Client: The target is a bacterial mRNA interferase: MKEQFDIWLVNLNPARGTEPGKIRPSVIIQTNLLNQVGHPSTLICPITSQISEDENILRVKVDQKETGLDQDSEILVDQIRALDNRRFLEKLGKISKEKALELQEKLKALMDF

The starting design is a 72-residue minibinder: SIREELEAARTYAERIAAARRIGRRRGLSDDEKAAYAATAILLDLEEAGFDDEFLERSIRSIKAAGAIKRAQ

Backbone model:
Amino acid sequence: MKEQFDIWLVNLNPARGTEPGKIRPSVIIQTNLLNQVGHPSTLICPITSQISEDENILRVKVDQKETGLDQDSEILVDQIRALDNRRFLEKLGKISKEKALELQEKLKALMDF
Amino acid sequence: SIREELEAARTYAERIAAARRIGRRRGLSDDEKAAYAATAILLDLEEAGFDDEFLERSIRSIKAAGAIKRAQ
Repeated sequence: MKEQFDIWLVNLNPARGTEPGKIRPSVIIQTNLLNQVGHPSTLICPITSQISEDENILRVKVDQKETGLDQDSEILVDQIRALDNRRFLEKLGKISKEKALELQEKLKALMDF
Repeated sequence: SIREELEAARTYAERIAAARRIGRRRGLSDDEKAAYAATAILLDLEEAGFDDEFLERSIRSIKAAGAIKRAQ
């Protein structure tokens, strides 16, 4: 079962408009209340290997060694997507409890909760 | 149809309003209507898999999750 704060490889193909389609890692932010009832879409934040030089409230850094990713990466906190469950290809790992807490705090700040 | 009703919305505000009307017709609680409205603005409705059956399943699962939450 997909669980909140798991990292999955997801299929964003086919391309939409002029943007190329991509297969990329993403962290699940959807509550397990929805995950356990088989909600047909799953909320995610994409993960990029393009590390920002500055700290900012829209990024959470995640380490290769703790996540199973190919390299150190960042969660794109403001790029929330709802994906059809059929787009989830492979579980890569999960973020640490420390990074999950940081992600939750940044999501709250983004939504002004 | 539900998909057509959501696609007709030209702004996020209109899509939220359409989702709330749909949720009201389907008996969603206030929290569940908010969850469905969030889903409606975050889905790419141009994607072929987001037909009326998918959107109806989303409503049913939100209702089920709300019931579990209230029982806790």

What does the site look like?

Consultant: The target offers a greasy helical patch at L33, L34 and V37, followed by H39, P40 and S41. Its L43, I80 and A82 form another nonpolar surface, and R16, D84 and R87 supply charges. The binder meets the site mainly with its fourth helix and the preceding loop. All the structures and effects we discuss are computed, not measured.

Client: Binder I62, in the fourth helix, rests against target H39. Which way does binding move with I62→V?

Consultant: Downward: predicted binding deteriorates sharply, and no reliable complex emerges. Valine is one carbon shorter, and the starting design may be unable to spare that packing.

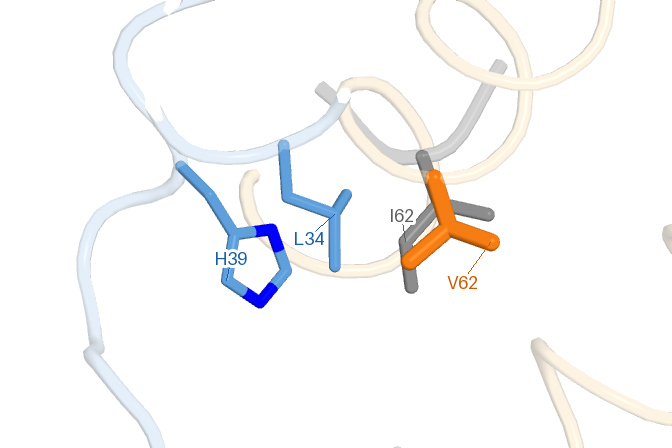
I62→V is shown near target L34 and H39, with the old side chain gray, the new one orange and target residues blue. Each close-up shows one of several predicted models, with close polar atoms joined by dashes; the text goes by what most predictions agree on, which may be fewer bonds.

Client: Predict the shift when I62→V comes with E46→T, at a binder loop position without lasting target contact.

Consultant: Downward; affinity likely drops steeply, and the binder's placement is again uncertain. The loop swap evidently doesn't rescue the valine.

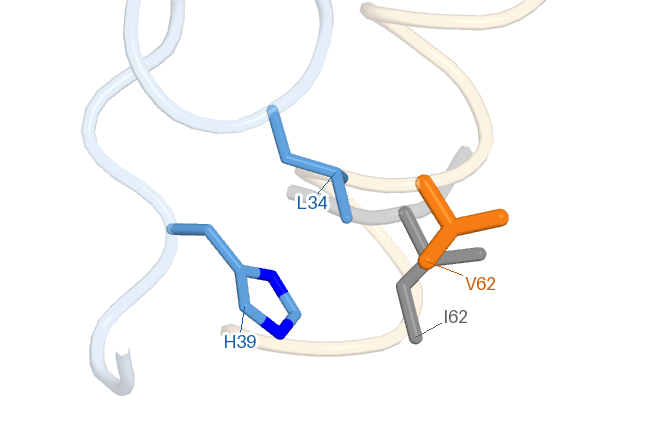
I62→V is shown with target L34 and H39.

Client: Binder I16, in the second helix, has no regular target contact, while L42, in the third, grazes target L43, I80 and A82. Do I16→Y and L42→Y push affinity up or down?

Consultant: Up, in the prediction, making this variant the current lead. Y16 reaches target F113. Y42 lies against target L43, I80, R81, A82 and M111, and its backbone hydrogen-bonds to that of A82. The broad ring plausibly fills space that leucine left open, though the two swaps share the credit.

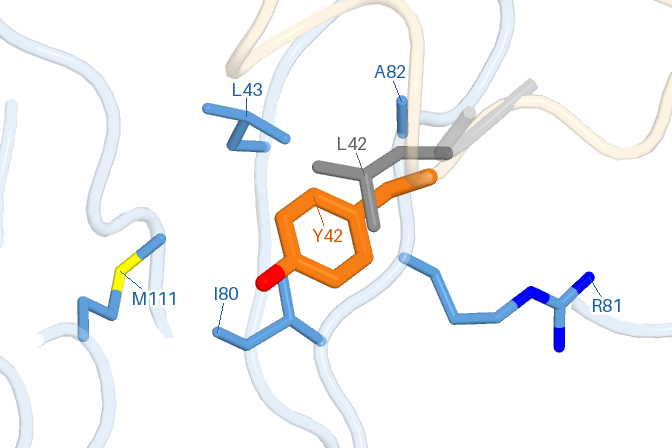
L42→Y is shown with target L43, I80, R81, A82 and M111.

Client: Binder S61, in the fourth helix, touches and hydrogen-bonds to target H39. Is the effect of S61→T positive, negative or null?

Consultant: Negative, as modelled. Threonine keeps the bond and also touches target P40, so extra contact is no guarantee of improvement. Its branched side chain may crowd the spot or suit the helix less well.

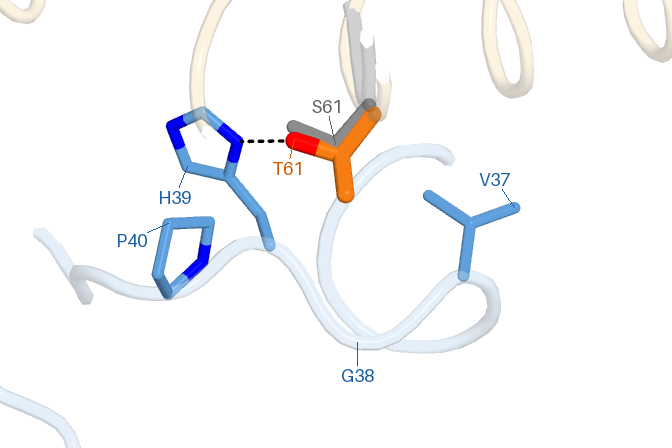
S61→T is shown with target V37, G38, H39 and P40.

Client: Near that helix's end, binder K69 leans on target L33. What direction does binding take with K69→V?

Consultant: Predicted binding deteriorates greatly. Valine still touches L33, but binder Y42 loses its packing against target A82. Lysine's long chain and better helix propensity may matter, though the local contacts don't explain so large a drop.

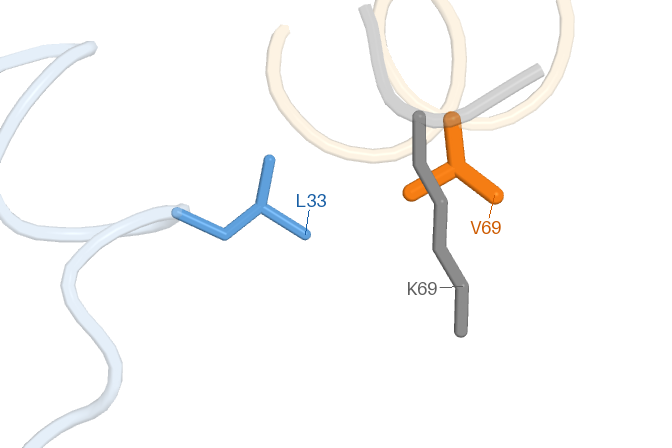
K69→V is shown with target L33.

Client: Binder L43, in the loop, contacts target A82, and R57, in the fourth helix, contacts target P40. What do you predict for L43→V with R57→W?

Consultant: Affinity likely falls a long way, with no dependable docking. Valine may fall short of A82, or a rigid tryptophan may fit poorly where arginine could bend. Either could be responsible.

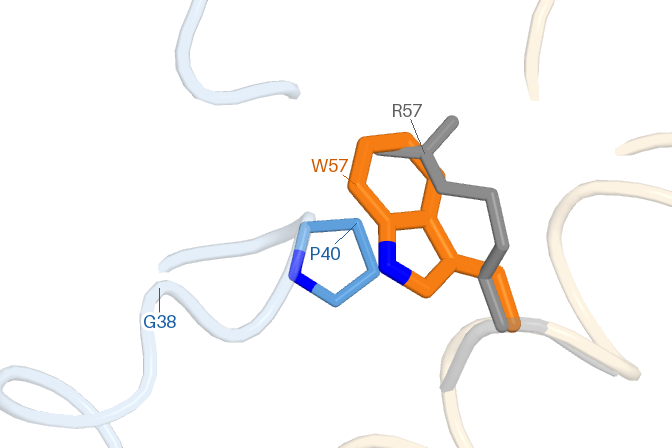
R57→W is shown with target G38 and P40.

Client: Binder I68, in the fourth helix, only brushes target L33, Q36 and V37 in the current lead. In your view, does I68→T raise or lower affinity?

Consultant: It lowers predicted affinity severely, leaving the arrangement unresolved. Even that light contact may matter, since a smaller, polar side chain is a poor match for a largely greasy patch.

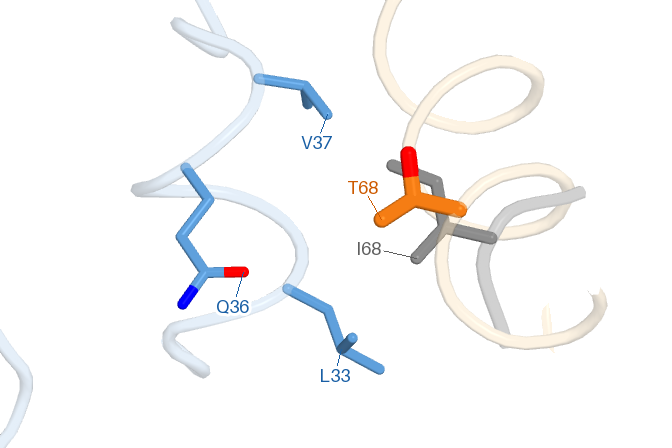
I68→T is shown with target L33, Q36 and V37.

Client: Take S61→L with A64→W. The serine bonds to target H39, and the alanine, a turn further along, sits against target V37. Positive, negative or null?

Consultant: Strongly negative in the prediction, with no convincing complex. Leucine cannot make the side-chain hydrogen bond, and both swaps add bulk where the helix probably lies close to the target.

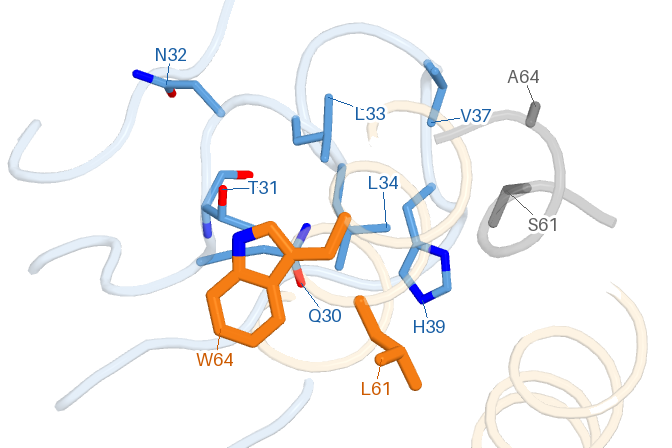
S61→L and A64→W are overlaid on the earlier pose, with target L33, L34, V37 and H39 among the residues drawn.

Client: In the current lead, binder I62 contacts target L34 and H39. Which way does binding go with I62→V here?

Consultant: Upward: predicted binding improves, and this becomes the current lead. V62 only skims those residues, while binder A65 gains contact with target L34 and binder I68 with target Q36. The same swap hurts the starting design, so context matters. Perhaps, with the tyrosines providing support, a shorter side chain lets the helix settle differently.

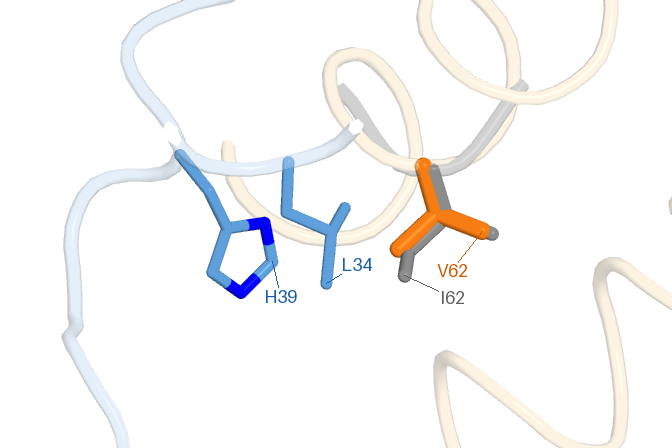
I62→V is shown beside target L34 and H39.

Client: Binder Y42 covers target L43 and I80 through A82, with its backbone bond to A82, and binder I68 now touches target Q36. Predict the shift for Y42→K with I68→L.

Consultant: Downward; affinity likely plunges, and the binder finds no clear position. Lysine replaces a ring with a charge on a mostly nonpolar surface beside target R81, a plausible cause, though the leucine may contribute.

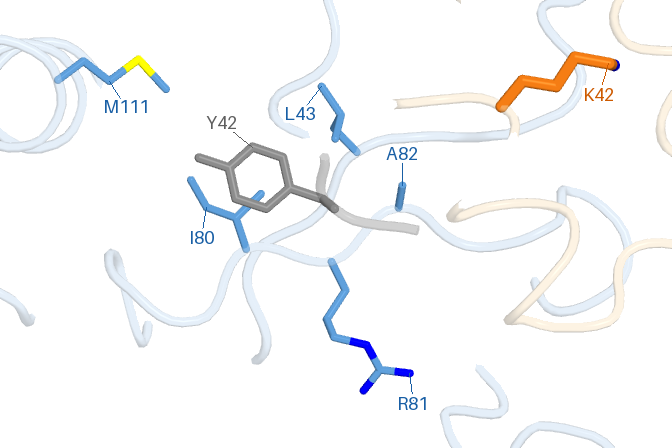
Y42→K is overlaid on the earlier pose, with target L43, I80, R81, A82 and M111.

Client: Binder F50, in the loop, lies against target D84, while A71, at the end of the fourth helix, has no persistent contact. Do F50→D and A71→R send affinity up or down?

Consultant: Far down, by the prediction, with no trustworthy binding mode. Aspartate removes the ring and brings a negative charge near D84, so I suspect it, but its effect isn't isolated.

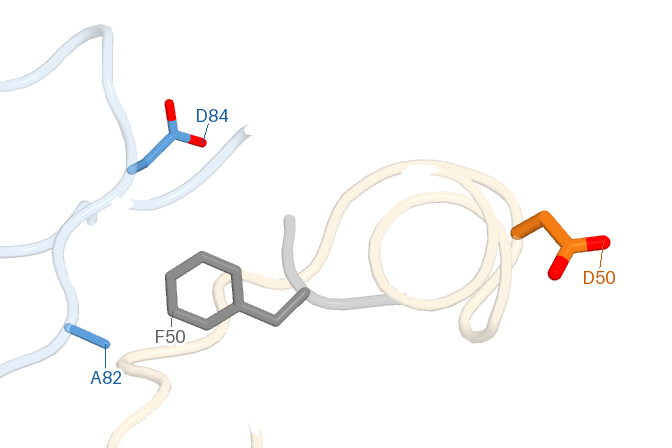
F50→D is overlaid on the earlier pose, with target A82 and D84.

Client: Binder A38, in the third helix, hardly reaches target L43, and A65, in the fourth, contacts target L33 and L34. Is A38→K with A65→Y positive, negative or null?

Consultant: Positive, as computed, and both swaps enter the current lead. K38 remains marginal, while Y65 lies on the same two leucines. Binder T39 now touches and hydrogen-bonds to target H39, and binder I68 moves from target Q36 to V37. The ring probably covers the leucines more fully than alanine, although lysine could also help.

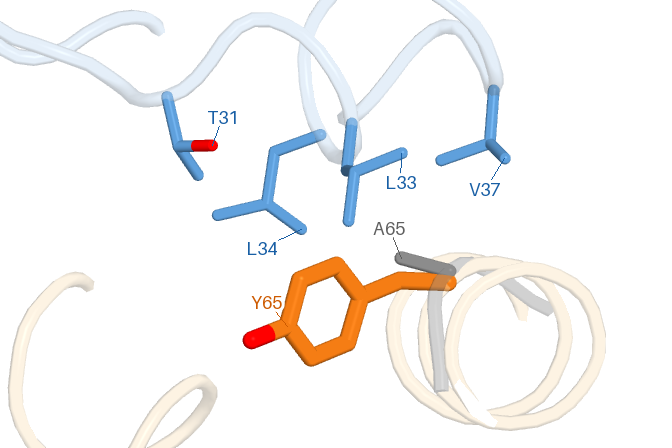
A65→Y is shown with target T31, L33, L34 and V37.

Client: Neither binder E46 in the loop nor R60 in the fourth helix keeps contact with the target. How does binding move with E46→T and R60→E?

Consultant: No directional change is predicted, so the current lead stays. Neither new residue engages the target, which probably explains why even a charge reversal is tolerated.

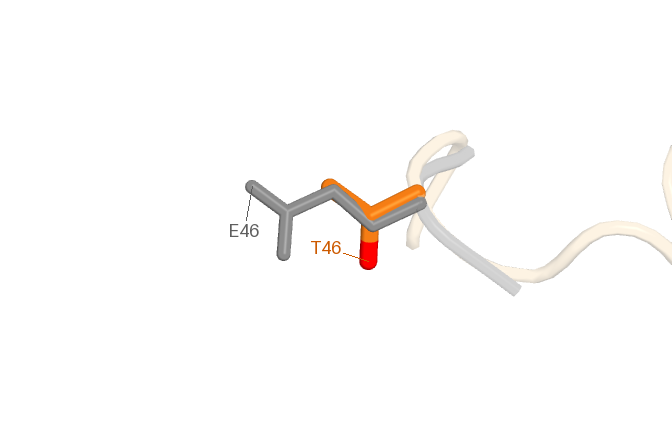
E46→T is shown, with no target residue near enough to draw.

Client: Binder A64 sits on target V37, and Y65 on target L33 and L34. What is your prediction for A64→L with Y65→F?

Consultant: Affinity likely drops heavily, and the docking becomes uncertain. Both variants that enlarge position 64 fare badly, suggesting little room there. Each carries another swap, however, and here the lost tyrosine hydroxyl could matter.

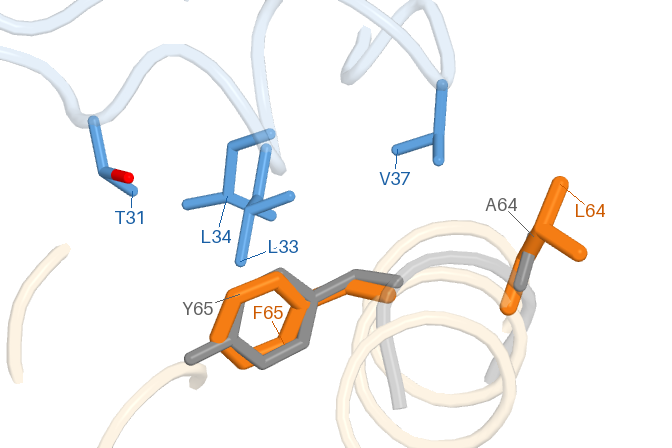
A64→L and Y65→F are shown with target T31, L33, L34 and V37.

Client: Binder D44, in the loop, starts out salt-bridged to target R16 but now just grazes it. F54, in the fourth helix, rests on target P40 and S41. Up or down for D44→R with F54→M?

Consultant: Down by a wide margin in the prediction, with no settled complex. Arginine may repel R16, and methionine gives up a flat ring well suited to lying on proline. The two effects can't be separated.

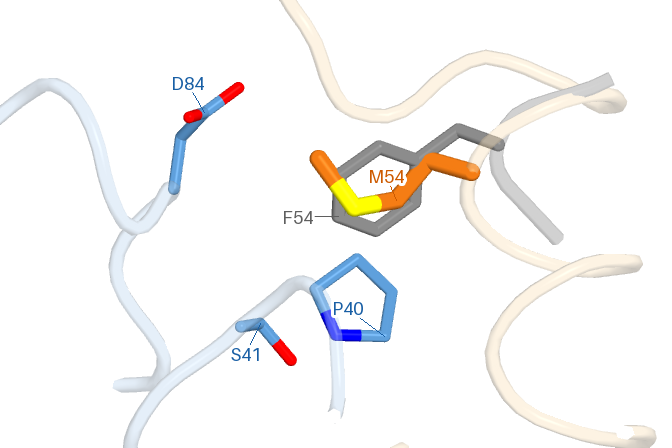
F54→M is shown with target P40, S41 and D84.

Client: Binder T39, in the third helix, bonds to target H39 and touches target L43, while Y42 still covers the patch around target A82. What sign do you give T39→Y with Y42→V?

Consultant: Negative, with a large predicted loss and no credible placement. Tyrosine may be too big at 39, and valine too small to cover the patch from 42.

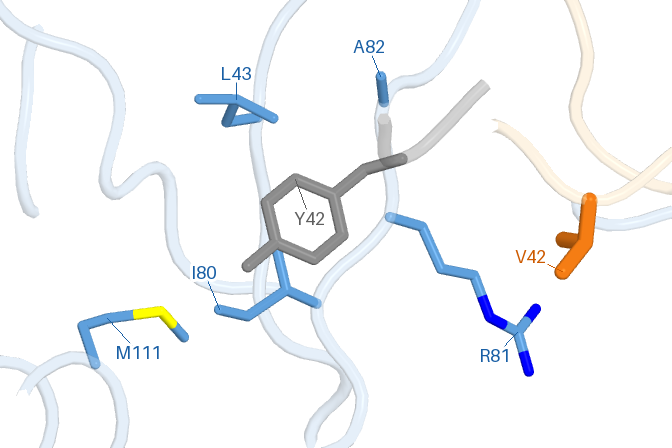
Y42→V is overlaid on the earlier pose, with target L43, I80, R81, A82 and M111.

Client: Binder S61 still bonds to target H39, and I68 contacts target V37. Which direction does binding take with S61→M and I68→L?

Consultant: Predicted binding deteriorates markedly. M61 leaves H39 for target V37 and G38, L68 has no stable contact, and binder T39 also loses its bond to H39. The larger residue at 61 may displace the helix, though the leucine could share the blame.

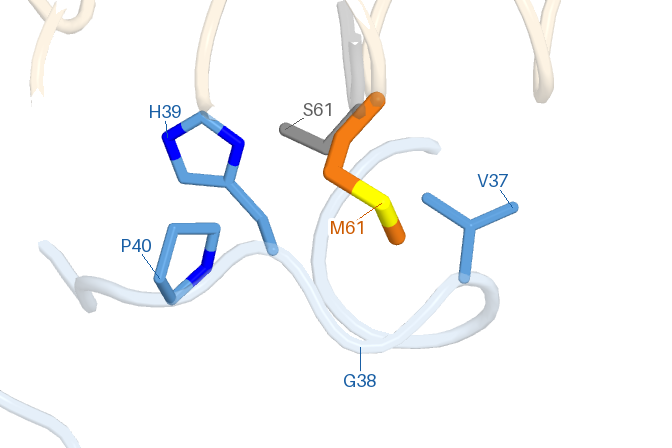
S61→M is shown with target V37, G38, H39 and P40.

Client: Binder E46 remains without steady target contact. Predict the shift for E46→T alone.

Consultant: Neither direction; affinity is likely about unchanged, and the current lead stays. T46 stays clear of the target too. Binder T39 loses its hydrogen bond to target H39, suggesting that this bond is dispensable.

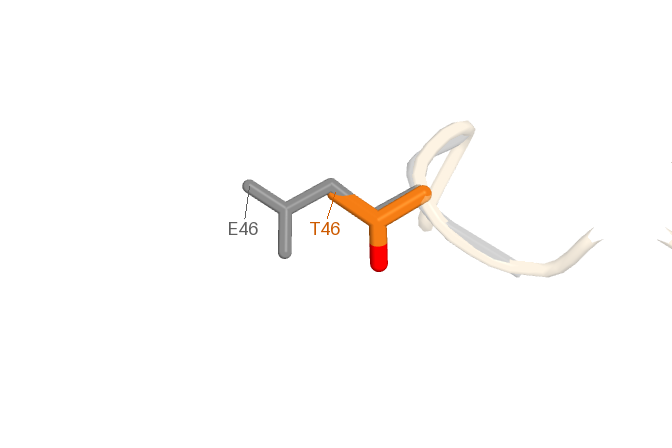
E46→T is shown without target residues, as none lies close enough.

Client: Which design comes out best overall?

Consultant: The one carrying I16→Y, A38→K, L42→Y, I62→V and A65→Y. Its interface is confidently modelled, and it is predicted to bind far better than the starting design: SIREELEAARTYAERYAAARRIGRRRGLSDDEKAAYAKTAIYLDLEEAGFDDEFLERSIRSVKAYGAIKRAQ

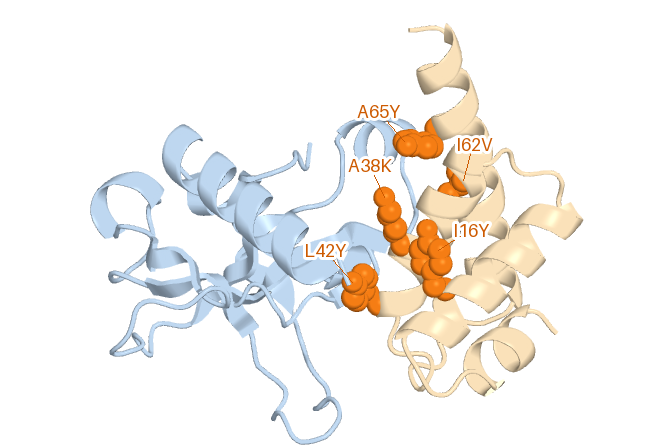
The whole final complex shows the target in pale blue, the binder in pale orange and the changed side chains as orange spheres.

Client: What does this target want from a binder?

Consultant: The predictions favor covering both nonpolar patches. Binder Y42 spreads over target L43 and I80 through A82, with a backbone bond to A82 and binder L43 alongside. Binder Y65, I68 and K69 cover target L33, L34 and V37. The evidence for both tyrosines comes from paired swaps.

Between the patches, the predictions favor small side chains: serine at binder 61 to bond with target H39, probably alanine at 64, and valine at 62, though valine helps only in the design already carrying Y16 and Y42. The best design also keeps F54 and R57 on target P40, F50 on target D84, and a salt bridge from E47 to target R87. Binder 46 and 60 appear tolerant.

The predictions argue most directly against threonine at binder 61 or 68 and valine at 69. Less certainly, they discourage bulk at 61 and 64, losing the rings at 42, 50 and 54, and placing like charges opposite target R16 or D84.